Designing an antibody against a CNA-B domain of SdrD

The target is a CNA-B domain of serine-aspartate repeat-containing protein D (SdrD), a surface protein of Staphylococcus aureus. The site consists mostly of strands and their adjoining loops.

Target sequence: VYKIGNYVWEDTNKNGVQELGEKGVGNVTVTVFDNNTNTKVGEAVTKEDGSYLIPNLPNGDYRVEFSNLPKGYEVTPSKQGNNEELDSNGLSSVITVNGKDNLSADLGIYKP

Starting antibody Fv: VH: QVQLVQSGAEVKKPGSSVKVSCKASGYTFTGTYSSWVRQAPGQGLEYLGYIRDGAGTTNYNDKFKGRVTITADKSTSTAYMELSSLRSEDTAVYYCARDDPLQGDFGMAVWGQGTMVTVSS VL: DVVMTQSPLSLPVTLGQPASISCRSSQSVLAPTGTNFLYWFQQRPGQSPRRLIYKASNRDSGVPDRFSGSGSGTDFTLKISRVEAEDVGVYYCMQDLQFPYTFGQGTKLEIK

Modelled complex:
Amino acid sequence: VYKIGNYVWEDTNKNGVQELGEKGVGNVTVTVFDNNTNTKVGEAVTKEDGSYLIPNLPNGDYRVEFSNLPKGYEVTPSKQGNNEELDSNGLSSVITVNGKDNLSADLGIYKP
Amino acid sequence: QVQLVQSGAEVKKPGSSVKVSCKASGYTFTGTYSSWVRQAPGQGLEYLGYIRDGAGTTNYNDKFKGRVTITADKSTSTAYMELSSLRSEDTAVYYCARDDPLQGDFGMAVWGQGTMVTVSS
Amino acid sequence: DVVMTQSPLSLPVTLGQPASISCRSSQSVLAPTGTNFLYWFQQRPGQSPRRLIYKASNRDSGVPDRFSGSGSGTDFTLKISRVEAEDVGVYYCMQDLQFPYTFGQGTKLEIK
Repeated sequence: VYKIGNYVWEDTNKNGVQELGEKGVGNVTVTVFDNNTNTKVGEAVTKEDGSYLIPNLPNGDYRVEFSNLPKGYEVTPSKQGNNEELDSNGLSSVITVNGKDNLSADLGIYKP
Repeated sequence: QVQLVQSGAEVKKPGSSVKVSCKASGYTFTGTYSSWVRQAPGQGLEYLGYIRDGAGTTNYNDKFKGRVTITADKSTSTAYMELSSLRSEDTAVYYCARDDPLQGDFGMAVWGQGTMVTVSS
Repeated sequence: DVVMTQSPLSLPVTLGQPASISCRSSQSVLAPTGTNFLYWFQQRPGQSPRRLIYKASNRDSGVPDRFSGSGSGTDFTLKISRVEAEDVGVYYCMQDLQFPYTFGQGTKLEIK
């Protein structure tokens, strides 16, 4: 069994890459679904440092959804080896777990 | 505190459509689920579907697929549910419900007051 | 669809006495992460539903501590330690693990 993670952060330079000094964003809800059955497999709320983990996942395809972003924030396009985005706003993506943890389900957000 | 205010009661003829609005006031967040549930007189609760606010993605209960359309207008913080090809058995109170971001994202924390839709010939 | 079955459907209770409502799901609502996607709602006469309990056992803000939820997997219980007059109404369990989300039939609590 493996994990999905890892961060939601404030992308102050809007480059889609988490950098040293960029602040984590807490209280964002992350819900993970089995992408084939559309069944929820876990849910977490990001910590003050922006981190989250969803544990105990077998190999498979999952959908990660981010909810309850702070008012006025938008998603920056992701650049960190990201999986397929499922909507035009970047609030969900498909993540594959295949023999190891997948800690690439990150979200950068910014205020326009 | 988020509050949800729905549009007023409607009386409709069979075969027509109804569109119910649900306006969120107070504080709202991007990516919030907006759910629709109905309750026929003297009956239990029945889930119709949802829209993810901001994302625009929807999911509809197959029981109503083809007749239910859920939309949202982010600029006015208003969600809409439209039910077409109305039948007498669609007579019900229609509720909207949303997550409350201030209490975490825990399904259907906040409910609207309900909209009575009566379908009669 | 996941079928949610409540018992009893009618529950007359003497003021000040405890009440217990059972909810059984046709499939487990326990996610691999250990979260039960199970909720309890109260609908007072003439009012909209109000959420009481989320994730099986967590009481919403402003819900009196005489209400408690317990259970895991397929069997869940809502308890009211001392029934008050304001508790009259219909109680519903609901799952949101698997779409379509489904409610129990409701349990009508009345003061006898």

Numbering is sequential along each chain. All structures and binding effects here come from computer prediction, not laboratory measurement. Each round modifies the current lead, initially the starting design, and substitutions carry forward only where stated.

1. Problem: Heavy-chain R52 forms salt bridges with target E65 and D87 and hydrogen-bonds to the F66 backbone. Is a variant with R to L at position 52 worse at binding than the current lead? Solution: No, they are predicted to be comparable. The pose shifts, and leucine rests against target E65 and L91. Nonpolar contact may offset the lost charge pairing.

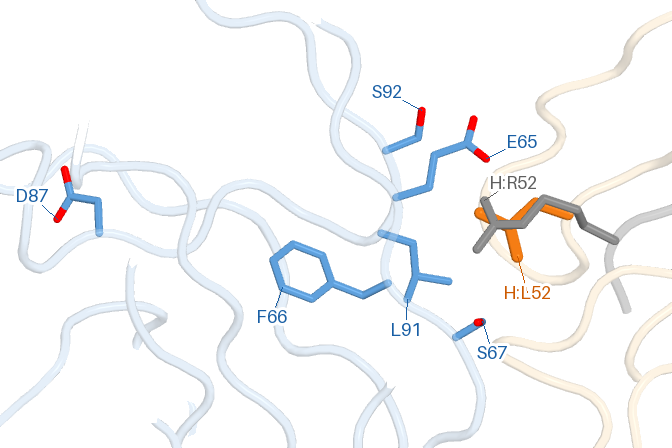
Heavy-chain R to L at position 52 near target E65, D87 and L91, with the old side chain gray, the new one orange and target residues blue. Each close-up shows one of several predicted models, with close polar atoms joined by dashes; some don't hold up in repeat predictions, and the text doesn't count them.

2. Problem: Light-chain L97 lies against target T39 and K40, sharing a backbone hydrogen bond with K40. How would L to W at position 97 change the interaction? Solution: It is predicted to weaken it greatly. No reliable pose emerges; perhaps tryptophan is too bulky where the two backbones meet.

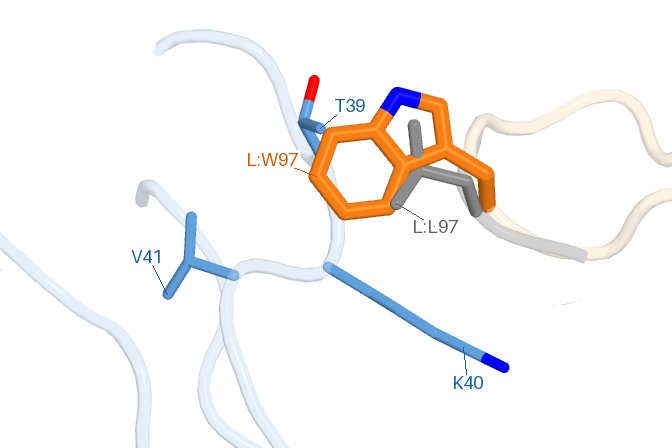
Light-chain L to W at position 97, with target T39, K40 and V41.

3. Problem: Light-chain F37 covers target K40, G42 and E43. Is F to Q at position 37 an upgrade? Solution: No, a large predicted downgrade. The antibody cannot be placed with confidence. The ring probably supplies a broad surface that flexible, polar glutamine cannot replace.

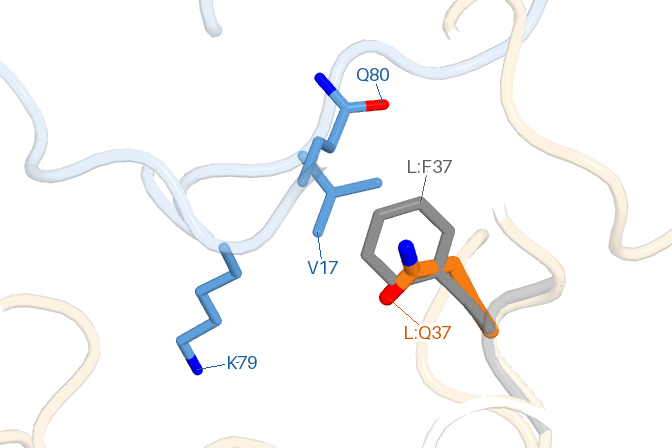
Light-chain F to Q at position 37, with the old binder overlaid on the new pose and target V17, K79 and Q80.

4. Problem: Heavy-chain G31 hydrogen-bonds through its backbone to target S67. Does G to H at position 31 make binding worse? Solution: No, predicted binding is similar. Histidine reaches target L69 and L91 and pairs backbones with N68. Heavy-chain Y27 loses hold of target K71, so gains and losses may cancel.

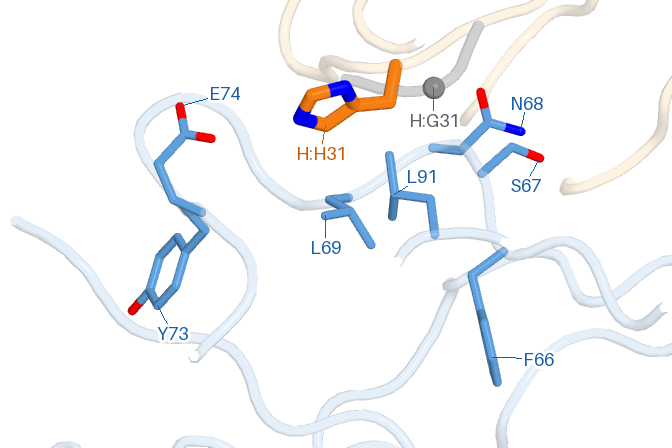
Heavy-chain G to H at position 31, with target S67, N68, L69 and L91.

5. Problem: Light-chain T33 sits against target G42 and P55. How would T to V at position 33 change the interaction? Solution: It is expected to weaken it. Valine keeps both contacts and adds a backbone hydrogen bond with target V41. Heavy-chain bonds to target K71 and S67 disappear, but the local contacts do not explain the decline.

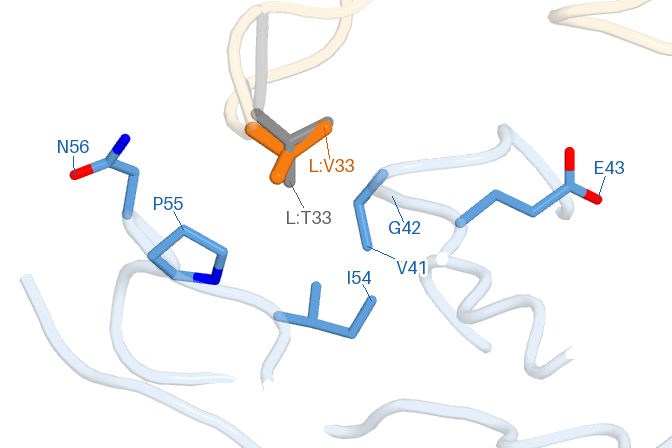
Light-chain T to V at position 33, with target V41, G42 and P55.

6. Problem: Heavy-chain T57 only grazes target D87. Is T to Y at position 57 an upgrade? Solution: No, a slight predicted downgrade. Tyrosine merely brushes target N38, while heavy-chain F29 loses target L69 and P70. The added ring seems to find little to rest on.

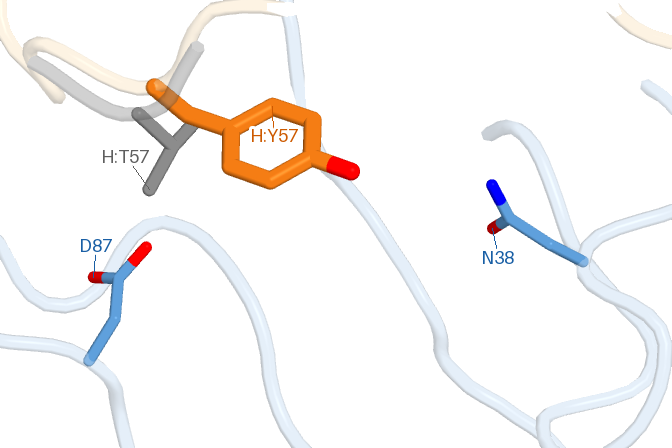
Heavy-chain T to Y at position 57, with target N38 and D87.

7. Problem: Heavy-chain Y33 hydrogen-bonds to target E65. Is a variant with Y to P at position 33 worse at binding? Solution: No, the two are computed to be comparable. Proline gives up that bond and nestles against target S67, suggesting that the tyrosine hydroxyl is dispensable.

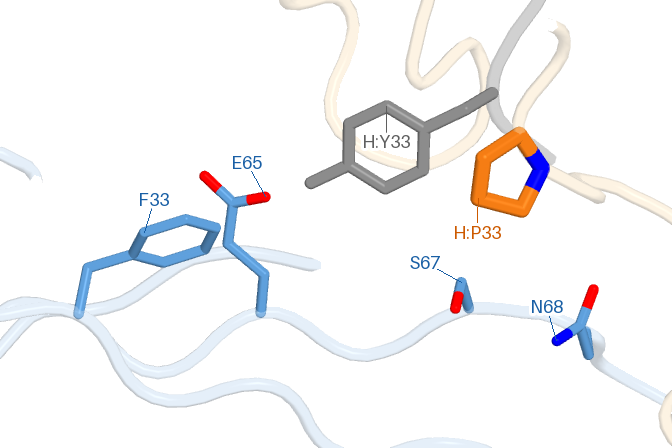
Heavy-chain Y to P at position 33, with target E65 and S67.

8. Problem: Heavy-chain G31 has only its backbone bond to target S67. How would G to N at position 31 change the interaction? Solution: It is predicted to weaken it. Asparagine hydrogen-bonds to the target F66 backbone and touches S67 and L91. Unlike histidine, it gains no backbone bond with target N68, and burying its amide beside a leucine may be costly.

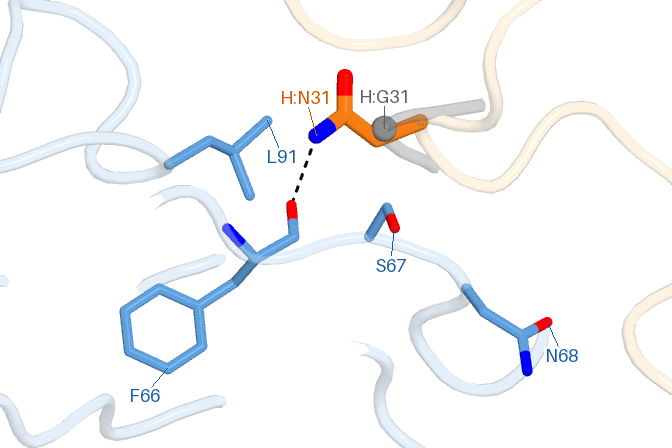
Heavy-chain G to N at position 31, with target F66, S67 and L91.

9. Problem: Heavy-chain T28 grazes target K71, heavy-chain F29 lies along target N68, L69 and P70, and light-chain L97 meets target T39 and K40. Is combining T to D at position 28, F to M at position 29 and L to N at position 97 an upgrade? Solution: No, a slight modelled downgrade. Aspartate still grazes target K71, and methionine keeps N68 and L69 but not P70. Asparagine retains the backbone bond with target K40 and trades packing for another hydrogen bond. Reduced packing may matter, though no single substitution can be blamed.

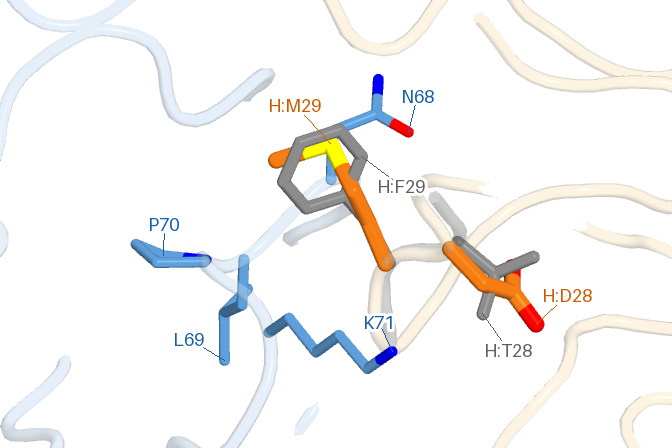
Heavy-chain T to D at position 28 and F to M at position 29, with target N68 through K71.

10. Problem: Heavy-chain N59 brushes target N38, light-chain P32 touches target V41, and light-chain F99 has no stable contact. Do N to T at position 59, P to I at position 32 and F to H at position 99 together worsen binding? Solution: No, predicted binding is comparable. Isoleucine spans target V41, L57 and P58, while threonine and histidine make no lasting contact. Either the extra packing adds little or the other changes mask it.

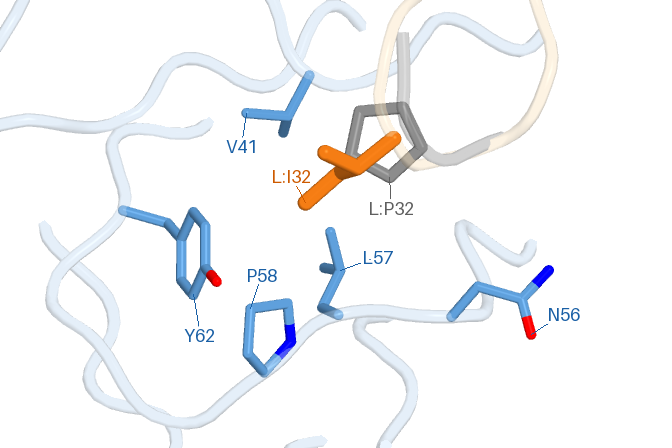
Light-chain P to I at position 32, with target V41, L57 and P58.

11. Problem: Light-chain P32 rests on target V41. How would P to Y at position 32 change the interaction? Solution: It is expected to weaken it. Tyrosine contacts target V41, N56, L57 and P58, and its backbone bonds to the first two. However, the pose shifts and some heavy-chain contacts with target N68 and K71 are lost. Accommodating the large ring may disturb the fit elsewhere.

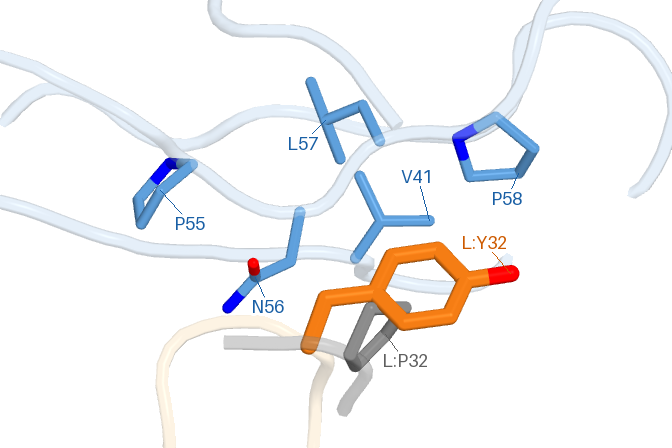
Light-chain P to Y at position 32, with target V41, N56, L57 and P58.

12. Problem: Heavy-chain G31 offers target S67 a backbone hydrogen bond. Is G to V at position 31 an upgrade? Solution: Yes, a predicted upgrade, and it becomes the current lead. Valine fits against target S67 and L91 and pairs backbones with N68. A compact nonpolar group probably suits this spot better than histidine or asparagine. Heavy-chain Y27 loses target K71 here too, so that contact appears expendable.

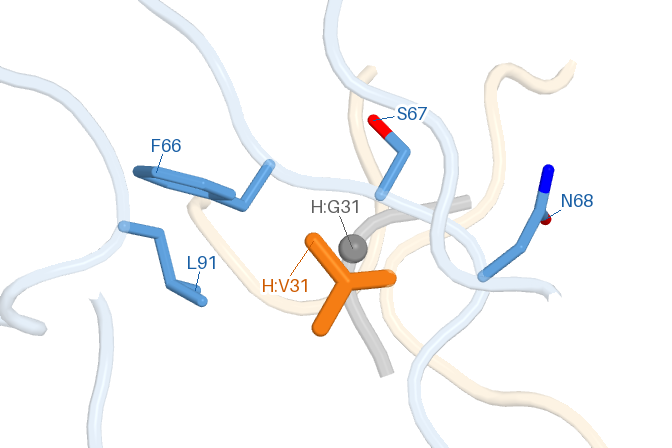
Heavy-chain G to V at position 31, with target S67, N68 and L91.

13. Problem: Heavy-chain F29 now leans only on target N68. Is a variant with F to S at position 29 worse at binding than the current lead? Solution: No, they are modelled as comparable. Serine keeps that contact and adds a hydrogen bond to the same residue, which may compensate for the missing ring.

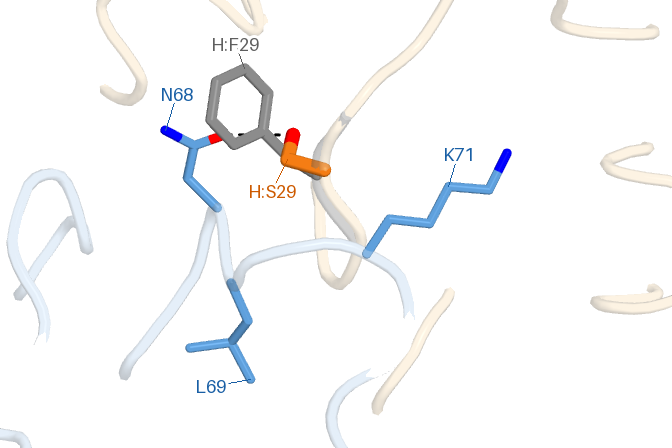
Heavy-chain F to S at position 29, with target N68, L69 and K71.

14. Problem: Heavy-chain T28 pairs backbones with target K71, while light-chain K55 and D96 form salt bridges with target E43 and K40, respectively. How would T to Y at position 28, K to P at position 55 and D to W at position 96 together change the interaction? Solution: They are predicted to weaken it severely. No dependable pose remains. Removing both charge pairs is a plausible cause, but the individual effects cannot be separated.

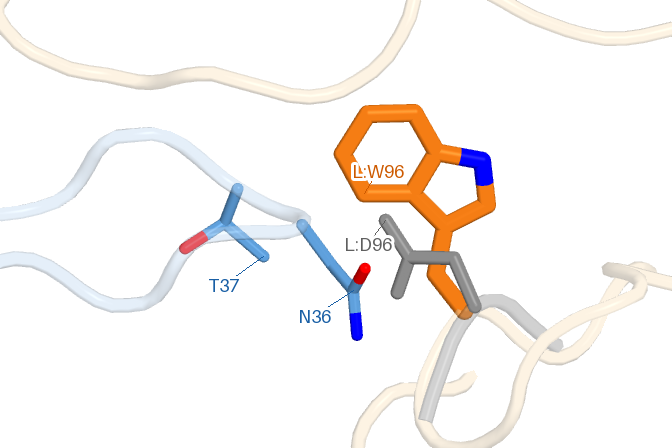
Light-chain D to W at position 96, with the old binder overlaid on the new pose and target N36 and T37.

15. Problem: Heavy-chain T32 grazes target N68, and light-chain D60 has no stable contact. Heavy-chain R52 forms a salt bridge with target E65 and bonds to the F66 and L91 backbones. Is combining T to I at position 32, R to L at position 52 and D to A at position 60 an upgrade? Solution: Yes, a computed upgrade, and all three enter the current lead. Isoleucine still grazes target N68, leucine rests on E65, and alanine has no lasting partner. These contacts do not explain the gain, which belongs to the combination; the leucine alone makes little difference in round 1.

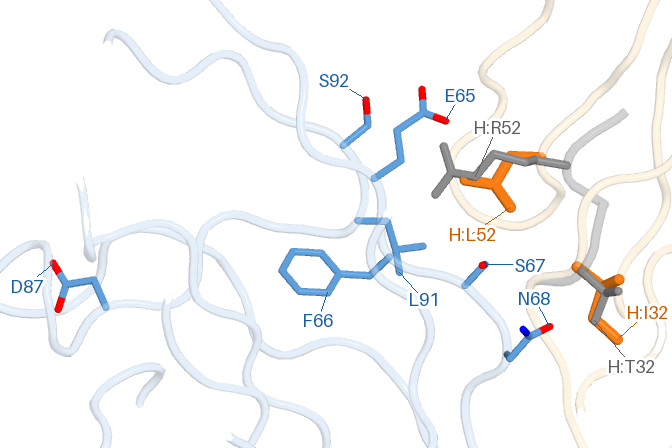
Heavy-chain T to I at position 32 and R to L at position 52, with target E65, N68 and L91.

16. Problem: Light-chain T33 still touches target G42 and P55. Does T to V at position 33 worsen binding in the current lead? Solution: No, predicted binding is comparable. Valine keeps both contacts and adds target V41, while light-chain P32 loses target N56. The contrast with round 5 suggests that this substitution's effect depends on the rest of the antibody.

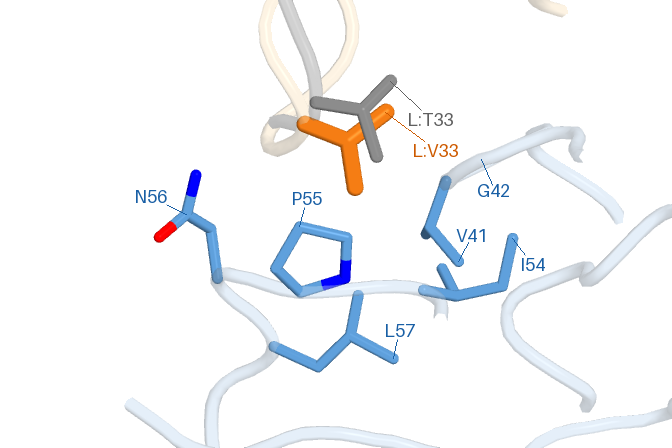
Light-chain T to V at position 33, with target V41, G42, P55 and N56.

17. Problem: Heavy-chain D105 makes no consistent target contact. How would D to N at position 105 change the interaction? Solution: It is predicted to strengthen it, and the variant becomes the current lead. Asparagine hydrogen-bonds to target T31 and S67, and its backbone bonds to E43. The neutral amide can donate hydrogen bonds and probably avoids repulsion from that glutamate.

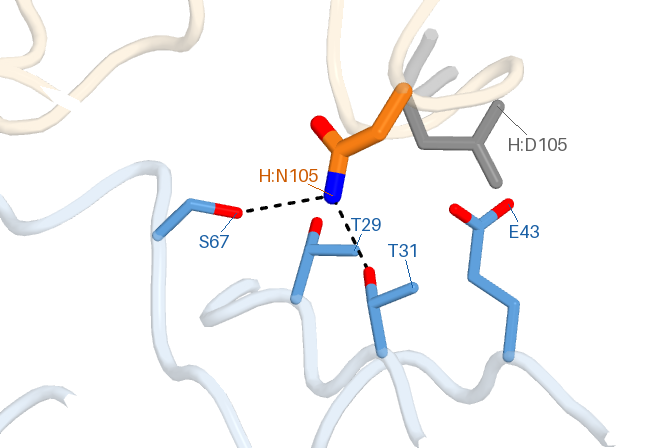
Heavy-chain D to N at position 105, with target T31, E43 and S67.

18. Problem: Heavy-chain L102 lies against target N27. Is L to M at position 102 an upgrade? Solution: No, more of a predicted sidegrade. Methionine holds no stable contact, while heavy-chain F29, I32 and Y33 gain packing that may balance the loss.

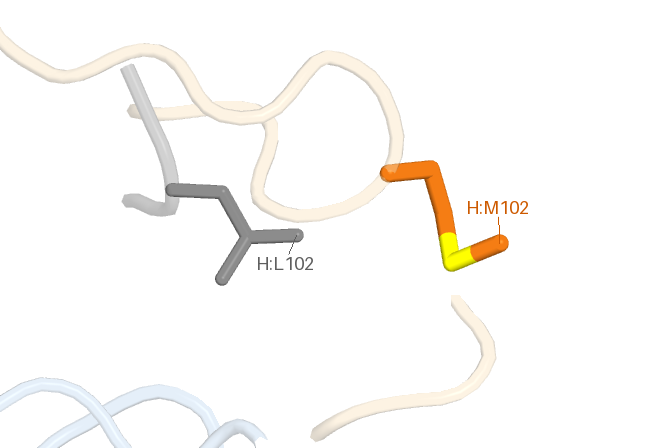
Heavy-chain L to M at position 102, with the old binder overlaid on the new pose and no target residue near enough to draw.

The best design comes from round 17 and is predicted to bind far better than the start, with a confidently modelled interface. It carries heavy-chain G to V at position 31, T to I at position 32, R to L at position 52 and D to N at position 105, plus light-chain D to A at position 60.

Final sequence: VH: QVQLVQSGAEVKKPGSSVKVSCKASGYTFTVIYSSWVRQAPGQGLEYLGYILDGAGTTNYNDKFKGRVTITADKSTSTAYMELSSLRSEDTAVYYCARDDPLQGNFGMAVWGQGTMVTVSS VL: DVVMTQSPLSLPVTLGQPASISCRSSQSVLAPTGTNFLYWFQQRPGQSPRRLIYKASNRASGVPDRFSGSGSGTDFTLKISRVEAEDVGVYYCMQDLQFPYTFGQGTKLEIK

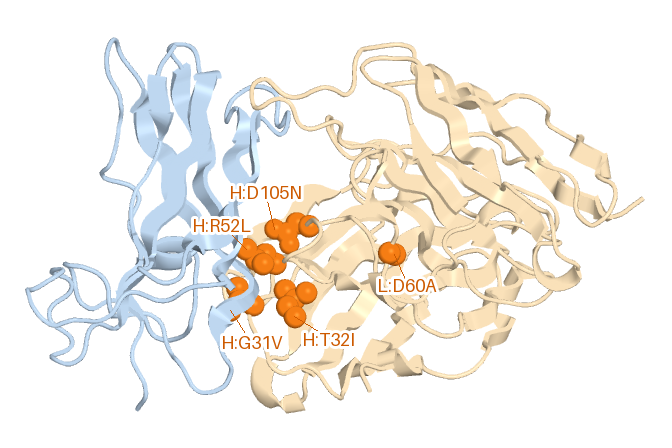
The final complex, with the target pale blue, the binder pale orange and side chains that differ from the start as orange spheres.

Around target T39 through E43, the predictions favor keeping the light-chain contacts: aromatic F37, moderately sized L97 with its backbone bond, and charged K55 and D96, although those two are changed only within a group. Along target S67 through K71, they favor backbone hydrogen bonds from heavy-chain positions 28, 30 and 31, with a compact nonpolar side chain at 31 reaching target L91. At heavy-chain position 105, they prefer a neutral amide that links target T31 and S67.

Heavy-chain positions 29, 33, 52 and 102 appear more tolerant, and heavy-chain I32 and L52 with light-chain A60 are favored as a set. The predictions argue against large rings at light-chain positions 32 and 97, glutamine at light-chain position 37 and asparagine at heavy-chain position 31.